# A minibinder at the surface of oleoyl-acyl-carrier-protein hydrolase

The starting design is an 89-residue minibinder that lays its last three strands against an oleoyl-acyl-carrier-protein hydrolase from the Terrabacteria group. All structures and binding outcomes described here are computed predictions, not measurements.

Target sequence: MKVYKSLYKKKYHVGLSDVDFKKKLKLSALFDYFQDLASVAADELGYGINQLGNQYNVIWVLIRMRVDIERMPAWDEDIIIETWPRKPKTIEFGRDFIVRDHSGKIIAKAISSWVLLDMDSRQIQKSKRFNIDYPDLFEEKAIDCRLKKLNATEKMRISYEKVISYSDIDVNGHVNNTKYIEYVMDSFSYEEHKSYTVCSIQVNFINEALPGDTLLLCKSNADQDEGCVYIEGIGKKDEETVFSSKLLFKKIKE

Starting binder: GFVNDVDLEPKDEGDFIKLTLTLKKGSKTRKYVVKFNKKTKRFVSVDNDDGEDDDNDVFFNYTDDDKIEVYVENDDGDYDEYTFPNKLR

Backbone model:
Amino acid sequence: MKVYKSLYKKKYHVGLSDVDFKKKLKLSALFDYFQDLASVAADELGYGINQLGNQYNVIWVLIRMRVDIERMPAWDEDIIIETWPRKPKTIEFGRDFIVRDHSGKIIAKAISSWVLLDMDSRQIQKSKRFNIDYPDLFEEKAIDCRLKKLNATEKMRISYEKVISYSDIDVNGHVNNTKYIEYVMDSFSYEEHKSYTVCSIQVNFINEALPGDTLLLCKSNADQDEGCVYIEGIGKKDEETVFSSKLLFKKIKE
Amino acid sequence: GFVNDVDLEPKDEGDFIKLTLTLKKGSKTRKYVVKFNKKTKRFVSVDNDDGEDDDNDVFFNYTDDDKIEVYVENDDGDYDEYTFPNKLR
């Protein structure tokens, strides 16, 4: 039986600290599982954070992610997350994810886009520099689409302001990308979360926020034709976009 | 597609240099605007201003050998590279 060395699987247990008031996995926690698994999988292939950092002084940076959700797993549920890399492009590295419940049923799918940056200059690095050769490449696509720039054409209003604090910062001295997902979800009320659940999200991580920055969380009205909502994080001082996102909701049936 | 003309026009705006990238493919013209922060020596934003049906991603890089590299998404979902002399000072 053929085993794809580039295909990695890991079991996750949905713990109490990972669930929301509905006892479902938080969207930010799902993003945390994806980043954790990507890190482990890349490390197993020889292209992990420490390996590339030590050899080339570069770091993996997630720039875009799309997650399509059939359902969120519940508190105390075990899930299997599968991941594999795509063939490297000139500067862009793709990675796919499939989330399965205990029966093997797909409950979520994701695709992501990454770049390698020099740790000091933050210059984008060409993939050819690293001679990345994935063994037994798995060529399936979890979602068959291109992750494009998000263009919110609708008028945005400020929903709230977020001051970047200690708990928001990761090992790189910047806001952990999964924290932006928390900020996005905080743009909706408890009543909205009682009535609706996210069935799709795309996030584009454009600039990094630093300790002490204030982000303006800007929200569009729901698109009349598509039922989507845009949320953007804008630096208060420099007015630069830090992240953009597009969400689709479905109504929770009682 | 095949690009038949590429231009990068800088404009000094104090703390930033505004760069306008113009790409011509046959009769179509696409423009992208980015700011370069003089103090940090980093690109801080990229906006598309092309009015066309498709939005392509563009990335800007300032290299150690004093050049500007630009990566523009192509029809294959990869990137074409363009290199310009640096006048960012």

Binder Phe59 rests on a hydrophobic patch formed by target Ile63, Ile91 and Ile124, while binder Tyr71 and Tyr79 also cover Ile91. Around them, binder Asp57, Glu73 and Glu81 form salt bridges with target Arg64, Arg146 and Lys126, respectively. Binder Asn61 and Tyr62 hydrogen-bond to target Ile124 and Gln123.

Each candidate is compared with the parent, the best design so far, and its substitutions are kept only if it improves on that design. Substitutions are always in the binder, and the partners they touch are in the target.

## Strands 6 and 7 and their surroundings

The first candidate combines Asp57→Asn, Tyr71→Gly and Glu73→Lys, replacing the partners of target Arg64 and Arg146 and a ring that covers Thr90, Ile91 and Lys126. The combination is predicted to be very harmful. Lys73 pairs with target Glu92, but Asn57 and Gly71 hold no lasting contact and the binder moves. One new ion pair probably cannot make up for a lost ring and two displaced ones.

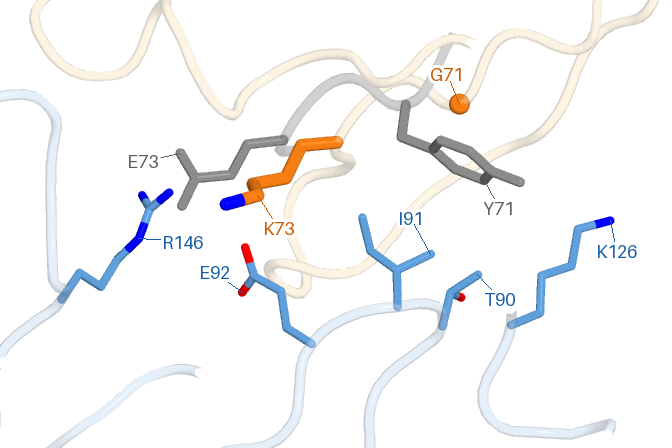
Glu73→Lys and Tyr71→Gly near target Ile91, Glu92 and Arg146, with old side chains gray, new ones orange and target residues blue. Only one of the repeated predictions is pictured each time, with dashes for its possible hydrogen bonds; the text goes by what most predictions agree on, which may be fewer bonds.

Asn48→Gln, Glu73→Pro and Asp78→Ser alter a light contact with target Lys149, the Arg146 salt bridge, and a residue that lies against Lys89 and hydrogen-bonds to Thr90. This candidate is inferior by the score. Gln48 and Ser78 have no stable partner, and Pro73 only brushes Arg146. Lost bonds to the target's Lys89–Thr90 loop may contribute, as may proline's poor fit in a strand.

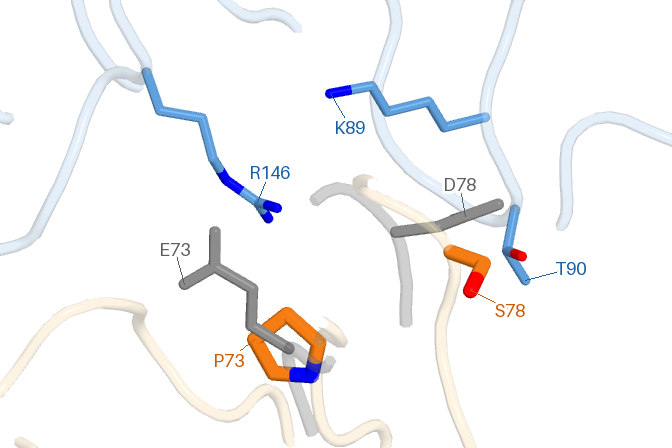
Asp78→Ser and Glu73→Pro beside target Lys89, Thr90 and Arg146.

Next come Tyr62→Thr, Glu69→Pro and Tyr71→Glu. In the parent, Tyr62 bonds through its backbone to target Gln123, Glu69 grazes Lys126, and Tyr71 spans Thr90, Ile91 and Lys126. Together the substitutions are predicted to be harmful. The Gln123 bond disappears and Glu71 retains only Ile91, a nonpolar surface that a carboxylate presumably suits less well than a ring.

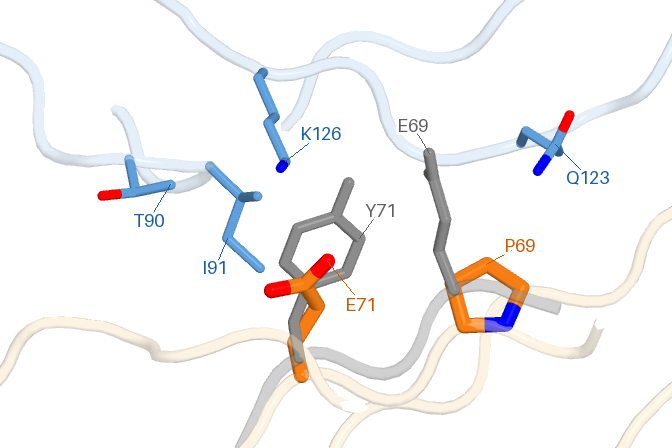
Tyr71→Glu and Glu69→Pro with target Thr90, Ile91, Gln123 and Lys126.

Asp47→Lys changes a residue with no regular partner, while Tyr62→Arg and Glu73→Thr revisit the contacts with target Gln123 and Arg146. The set is predicted to be harmless, though no improvement. Arg62 preserves the backbone bond, and Thr73 touches Arg146 without pairing with it. That salt bridge seems dispensable here, although new hydrogen bonds from binder Asn37 and Asp57 may compensate.

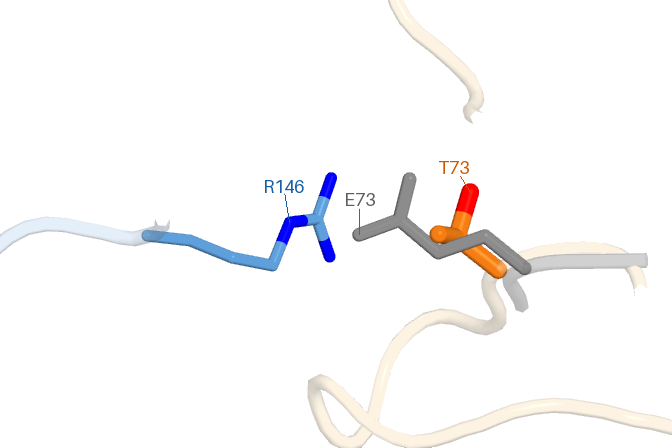
Glu73→Thr beside target Arg146.

Another candidate joins Tyr62→Arg, at the Gln123 bond, with Glu52→Pro and Tyr79→Thr. Glu52 has no settled contact, whereas Tyr79 lies on target Ile91 and Glu92. The result is superior by the score and becomes the parent. Thr79 hydrogen-bonds to target Thr90, Arg62 keeps its bond, and Pro52 skims Lys148. As the binder resettles, its Glu73 gives up the Arg146 salt bridge and bonds to the target backbone from Thr90 to Glu92. The smaller threonine may permit this fit, but no candidate isolates it.

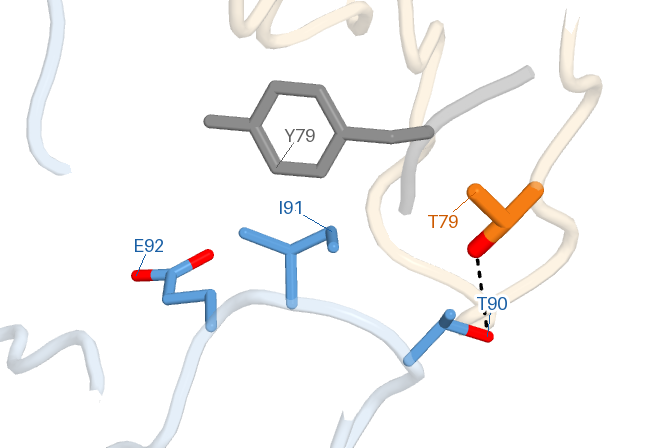
Tyr79→Thr with target Thr90, Ile91 and Glu92.

## Strand 5 and its neighbours

Asn61→His and Glu81→Val replace a residue that nestles against target Gln123 and Ile124 and the acid paired with Lys126. By the score, this candidate is far inferior. His61 reproduces the asparagine's contacts, including the bond to the Ile124 backbone, but Val81 only grazes Thr90 and the binder shifts. The missing salt bridge is the more visible explanation, though histidine's bulk could also matter.

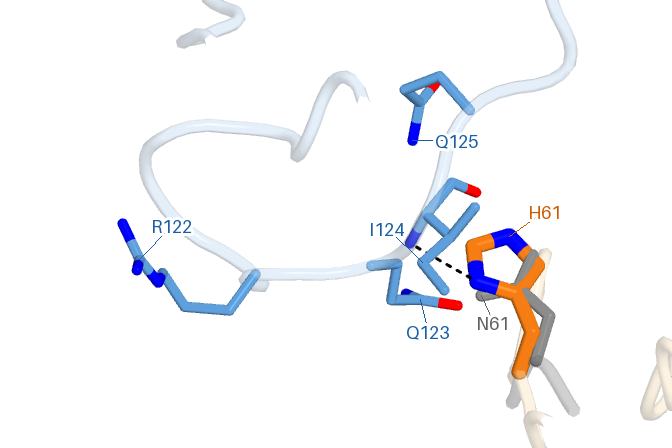
Asn61→His among target Arg122, Gln123, Ile124 and Gln125.

Asn61→Tyr comes with Tyr71→Val and Asn74→Tyr. These positions supply, in order, the bond to target Ile124, cover for Ile91 and Lys126, and a backbone bond to Lys89. The predicted harm is large. Tyr61 turns to Lys126, Val71 sits on Thr90 and Ile91, and Tyr74 scarcely reaches Lys89. Losing hydrogen bonds to two separate target loops probably loosens the fit.

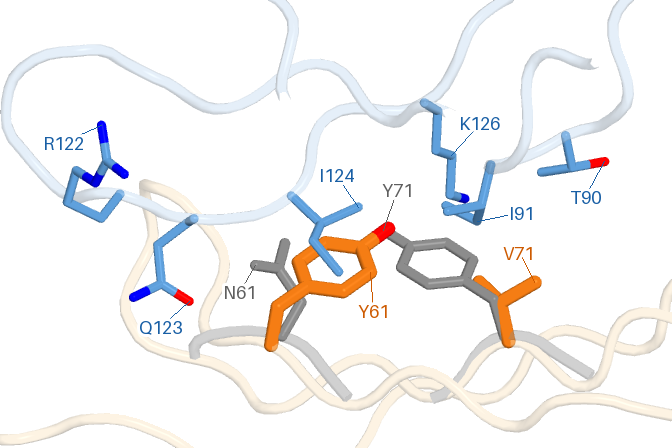
Asn61→Tyr and Tyr71→Val near target Ile91, Gln123, Ile124 and Lys126.

Asp55→Tyr, Phe59→Met and Asn61→Ile affect a backbone bond to target Arg146, the ring on Ile91 and Ile124, and the Ile124 hydrogen bond. The candidate proves inferior by the score. Tyr55 and Ile61 find no steady partner, and Met59 moves to target Arg64. Binder Phe60 takes over Ile63 and Ile91 in the shifted complex, apparently without offsetting the lost polar bonds.

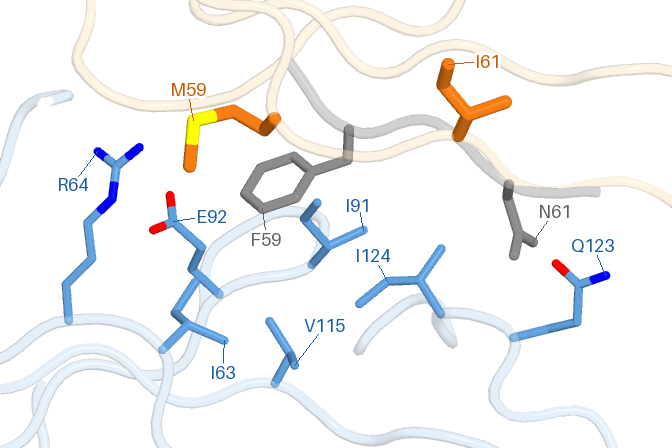
Phe59→Met and Asn61→Ile near target Ile63, Arg64, Ile91 and Ile124.

Asp57→Glu lengthens the acid that now bridges target Arg64 and Arg146, Phe59→Asn removes the ring from the isoleucines, and Glu81→Tyr removes the partner of Lys126. These substitutions are predicted to be severely harmful. No reliable placement of the binder emerges, so new contacts cannot be assigned. Disturbing the hydrophobic centre and both charged flanks at once may be too much.

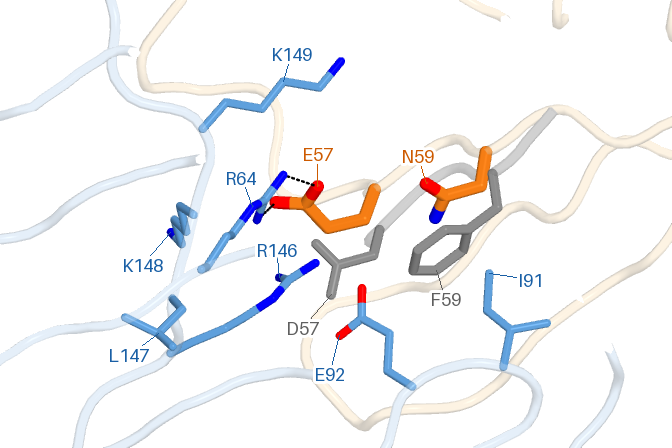
Asp57→Glu and Phe59→Asn with target Arg64, Ile91 and Arg146.

## Contacts around target Lys89, Ile91 and Arg146

Asp57→Asn, Phe60→Ala and Glu73→Leu change the bridge between the two target arginines, a faint contact with Ile124, and the acid bonded to the Thr90–Glu92 backbone. The prediction marks this set as harmful. Asn57 keeps only a hydrogen bond to Arg64, Ala60 is out of contact, and Leu73 rests on Arg146. Leucine cannot accept side-chain hydrogen bonds, which may explain the accompanying shift.

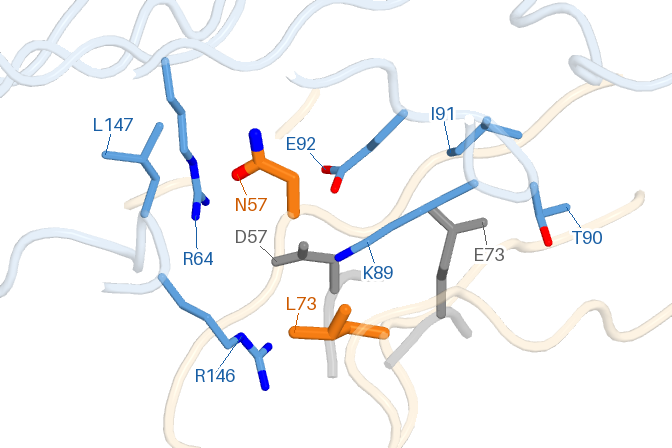
Glu73→Leu and Asp57→Asn with target Arg64, Thr90, Glu92 and Arg146.

Glu73→Thr returns, now at that backbone-binding site, alongside Arg42→Thr and Asn56→Glu. Arg42 pairs with target Glu208 despite lying near Arg122, and Asn56 brushes Arg146. The candidate is far inferior by the score. Thr42 and Glu56 lack partners, and Thr73 makes only glancing contacts. Threonine was tolerated in the starting design, so position 73 may matter more now that it holds the target loop.

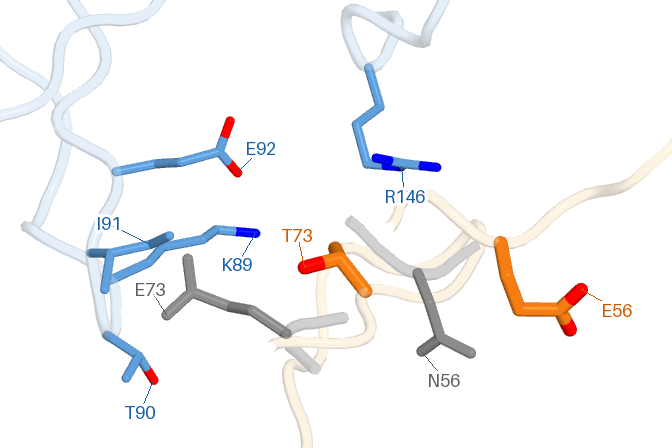
Glu73→Thr and Asn56→Glu near target Thr90, Ile91, Glu92 and Arg146.

Asp50→Glu, Phe59→Asn and Asp75→Ser replace an unengaged acid, the ring on target Ile91 and Ile124, and an acid paired with Arg146. A strongly harmful effect is predicted. Glu50 stays free, Asn59 keeps Ile91 and bonds to Lys149 but leaves Ile124, and Ser75 hardly meets Arg146. Reduced hydrophobic cover and the lost ion pair are both plausible causes.

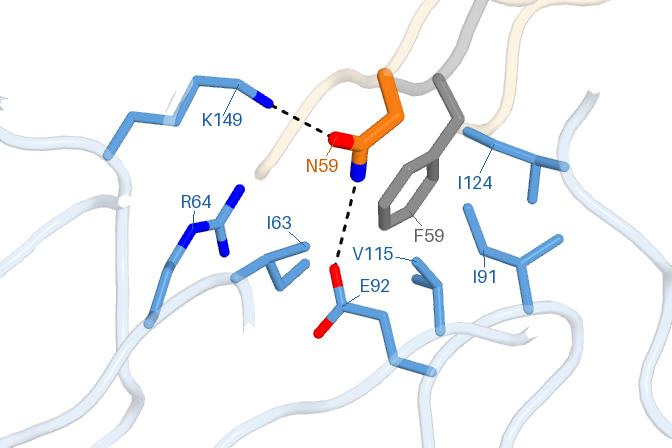
Phe59→Asn among target Ile63, Ile91, Ile124 and Lys149.

Arg42→Lys, Asn56→Phe and Glu73→Gln again address the Glu208 pair, the light touch on Arg146 and the bonds to the target loop. This candidate ranks as inferior by the score. Neither Lys42 nor Phe56 engages the target, and Gln73 bonds only to Glu92. An amide seems a poor replacement for a carboxylate that can accept hydrogen bonds from several backbone groups.

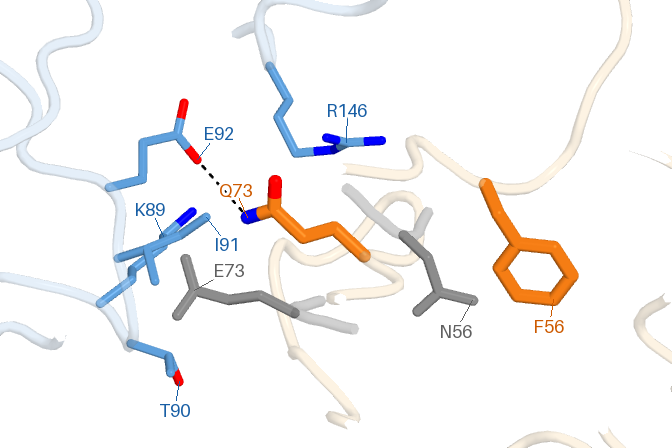
Glu73→Gln and Asn56→Phe near target Thr90, Glu92 and Arg146.

Glu73→Lys reverses the charge at the same loop, accompanied by Phe60→Val and Gly77→Gln, whose original residues graze target Ile124 and Lys89–Thr90, respectively. The three are predicted to be harmful. Val60 loses contact, while Gln77 reaches Lys89 and Arg146. Lys73 pairs with Glu92 but approaches the like-charged Arg64, and the binder shifts. The backbone bonds appear to be worth more than this salt bridge.

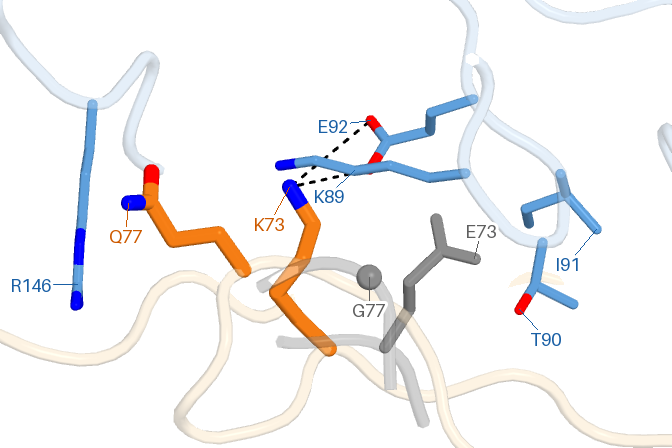
Glu73→Lys and Gly77→Gln with target Lys89, Glu92 and Arg146.

## The hydrophobic patch and the loop before strand 5

Asn48→Asp and Pro52→Glu alter marginal contacts with target Lys149 and Lys148, and Phe59→Tyr adds a hydroxyl to the ring on Ile91 and Ile124. The candidate is level with the parent by the score. Tyr59 covers both isoleucines, while neither new acid finds a partner. Either ring seems adequate, and Pro52 probably contributed little to the earlier gain.

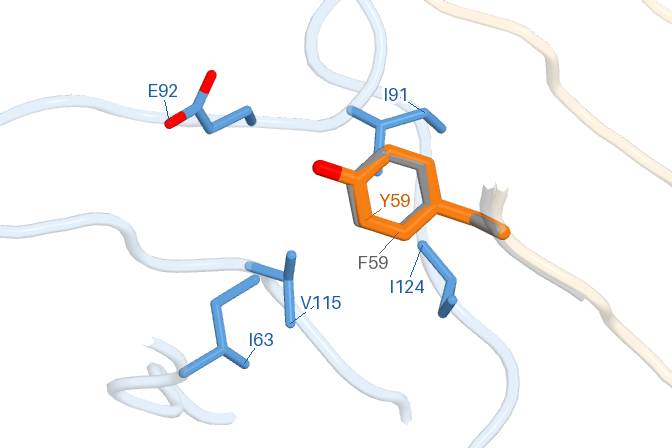
Phe59→Tyr against target Ile63, Ile91 and Ile124.

Phe60→Ile and Asn61→Asp replace two residues at target Ile124, the first barely in contact and the second bonded to its backbone. The pair is predicted to be harmful. Both new residues keep the old contacts, which therefore do not explain the result.

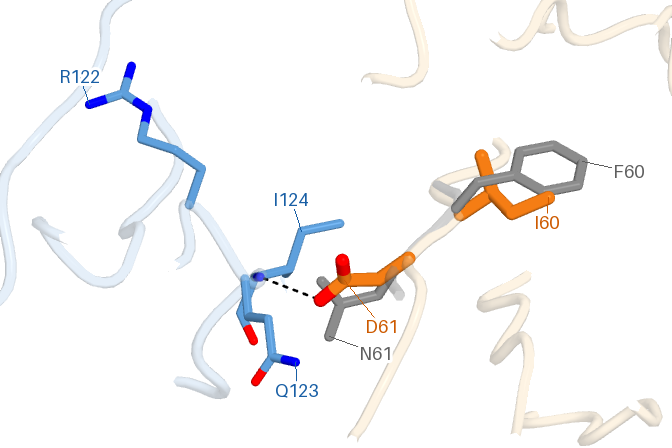
Asn61→Asp and Phe60→Ile beside target Arg122, Gln123 and Ile124.

Asn4→Glu changes a residue with no persistent target contact, and Asn56→Leu one that skims Arg146. This candidate is superior by the score, and both substitutions are kept. Glu4 remains unengaged, while the Leu56 backbone bonds to Arg146. Binder Asp47 and Asp53 gain salt bridges with target Arg64 and Lys148, although the Glu208 pair and the contact of binder Phe59 with Ile124 lapse. A better-placed acidic loop may be responsible, but the two substitutions are not tested separately.

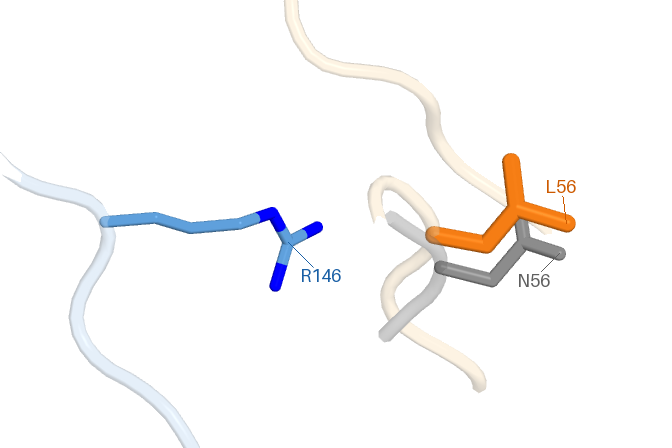
Asn56→Leu beside target Arg146.

## The resulting interface

The best design carries Asn4→Glu, Glu52→Pro, Asn56→Leu, Tyr62→Arg and Tyr79→Thr. It is far superior to the start by the score, and its interface is predicted with confidence.

Final binder: GFVEDVDLEPKDEGDFIKLTLTLKKGSKTRKYVVKFNKKTKRFVSVDNDDGPDDDLDVFFNRTDDDKIEVYVENDDGDTDEYTFPNKLR

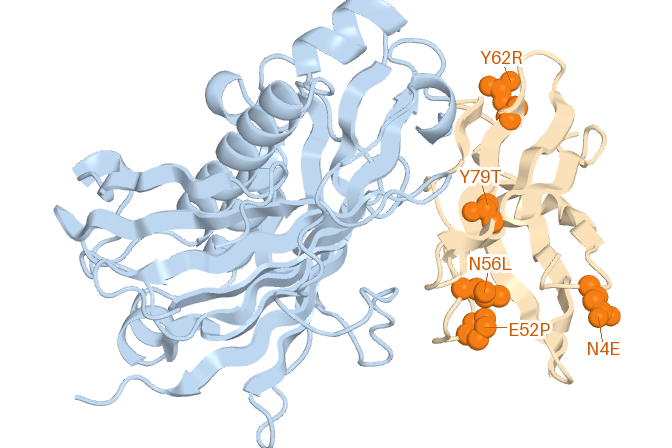
The whole final complex, with the target pale blue, the binder pale orange and side chains that differ from the start as orange spheres.

Because substitutions come in groups, preferences at single positions remain inferences. The predictions favor aromatic cover for target Ile91, with Phe or Tyr at binder position 59 and Tyr at 71. Around this centre they favor acids facing the target's basic residues: Asp57 for Arg64 and Arg146, Asp75 for Arg146, Glu81 for Lys126, and loop aspartates for Arg64 and Lys148.

They also favor precise hydrogen bonding, with binder Glu73 holding the target's Thr90–Glu92 backbone, a small polar Thr79 at Thr90, Asn61 at Ile124, and the backbone of Tyr or Arg at 62 meeting Gln123. The changes to avoid are removing the rings at 59 or 71, neutralizing the paired acids, and replacing Glu73 once it grips the loop. Asn61 is also best left alone, since even replacements that preserve its contacts appear only in inferior candidates.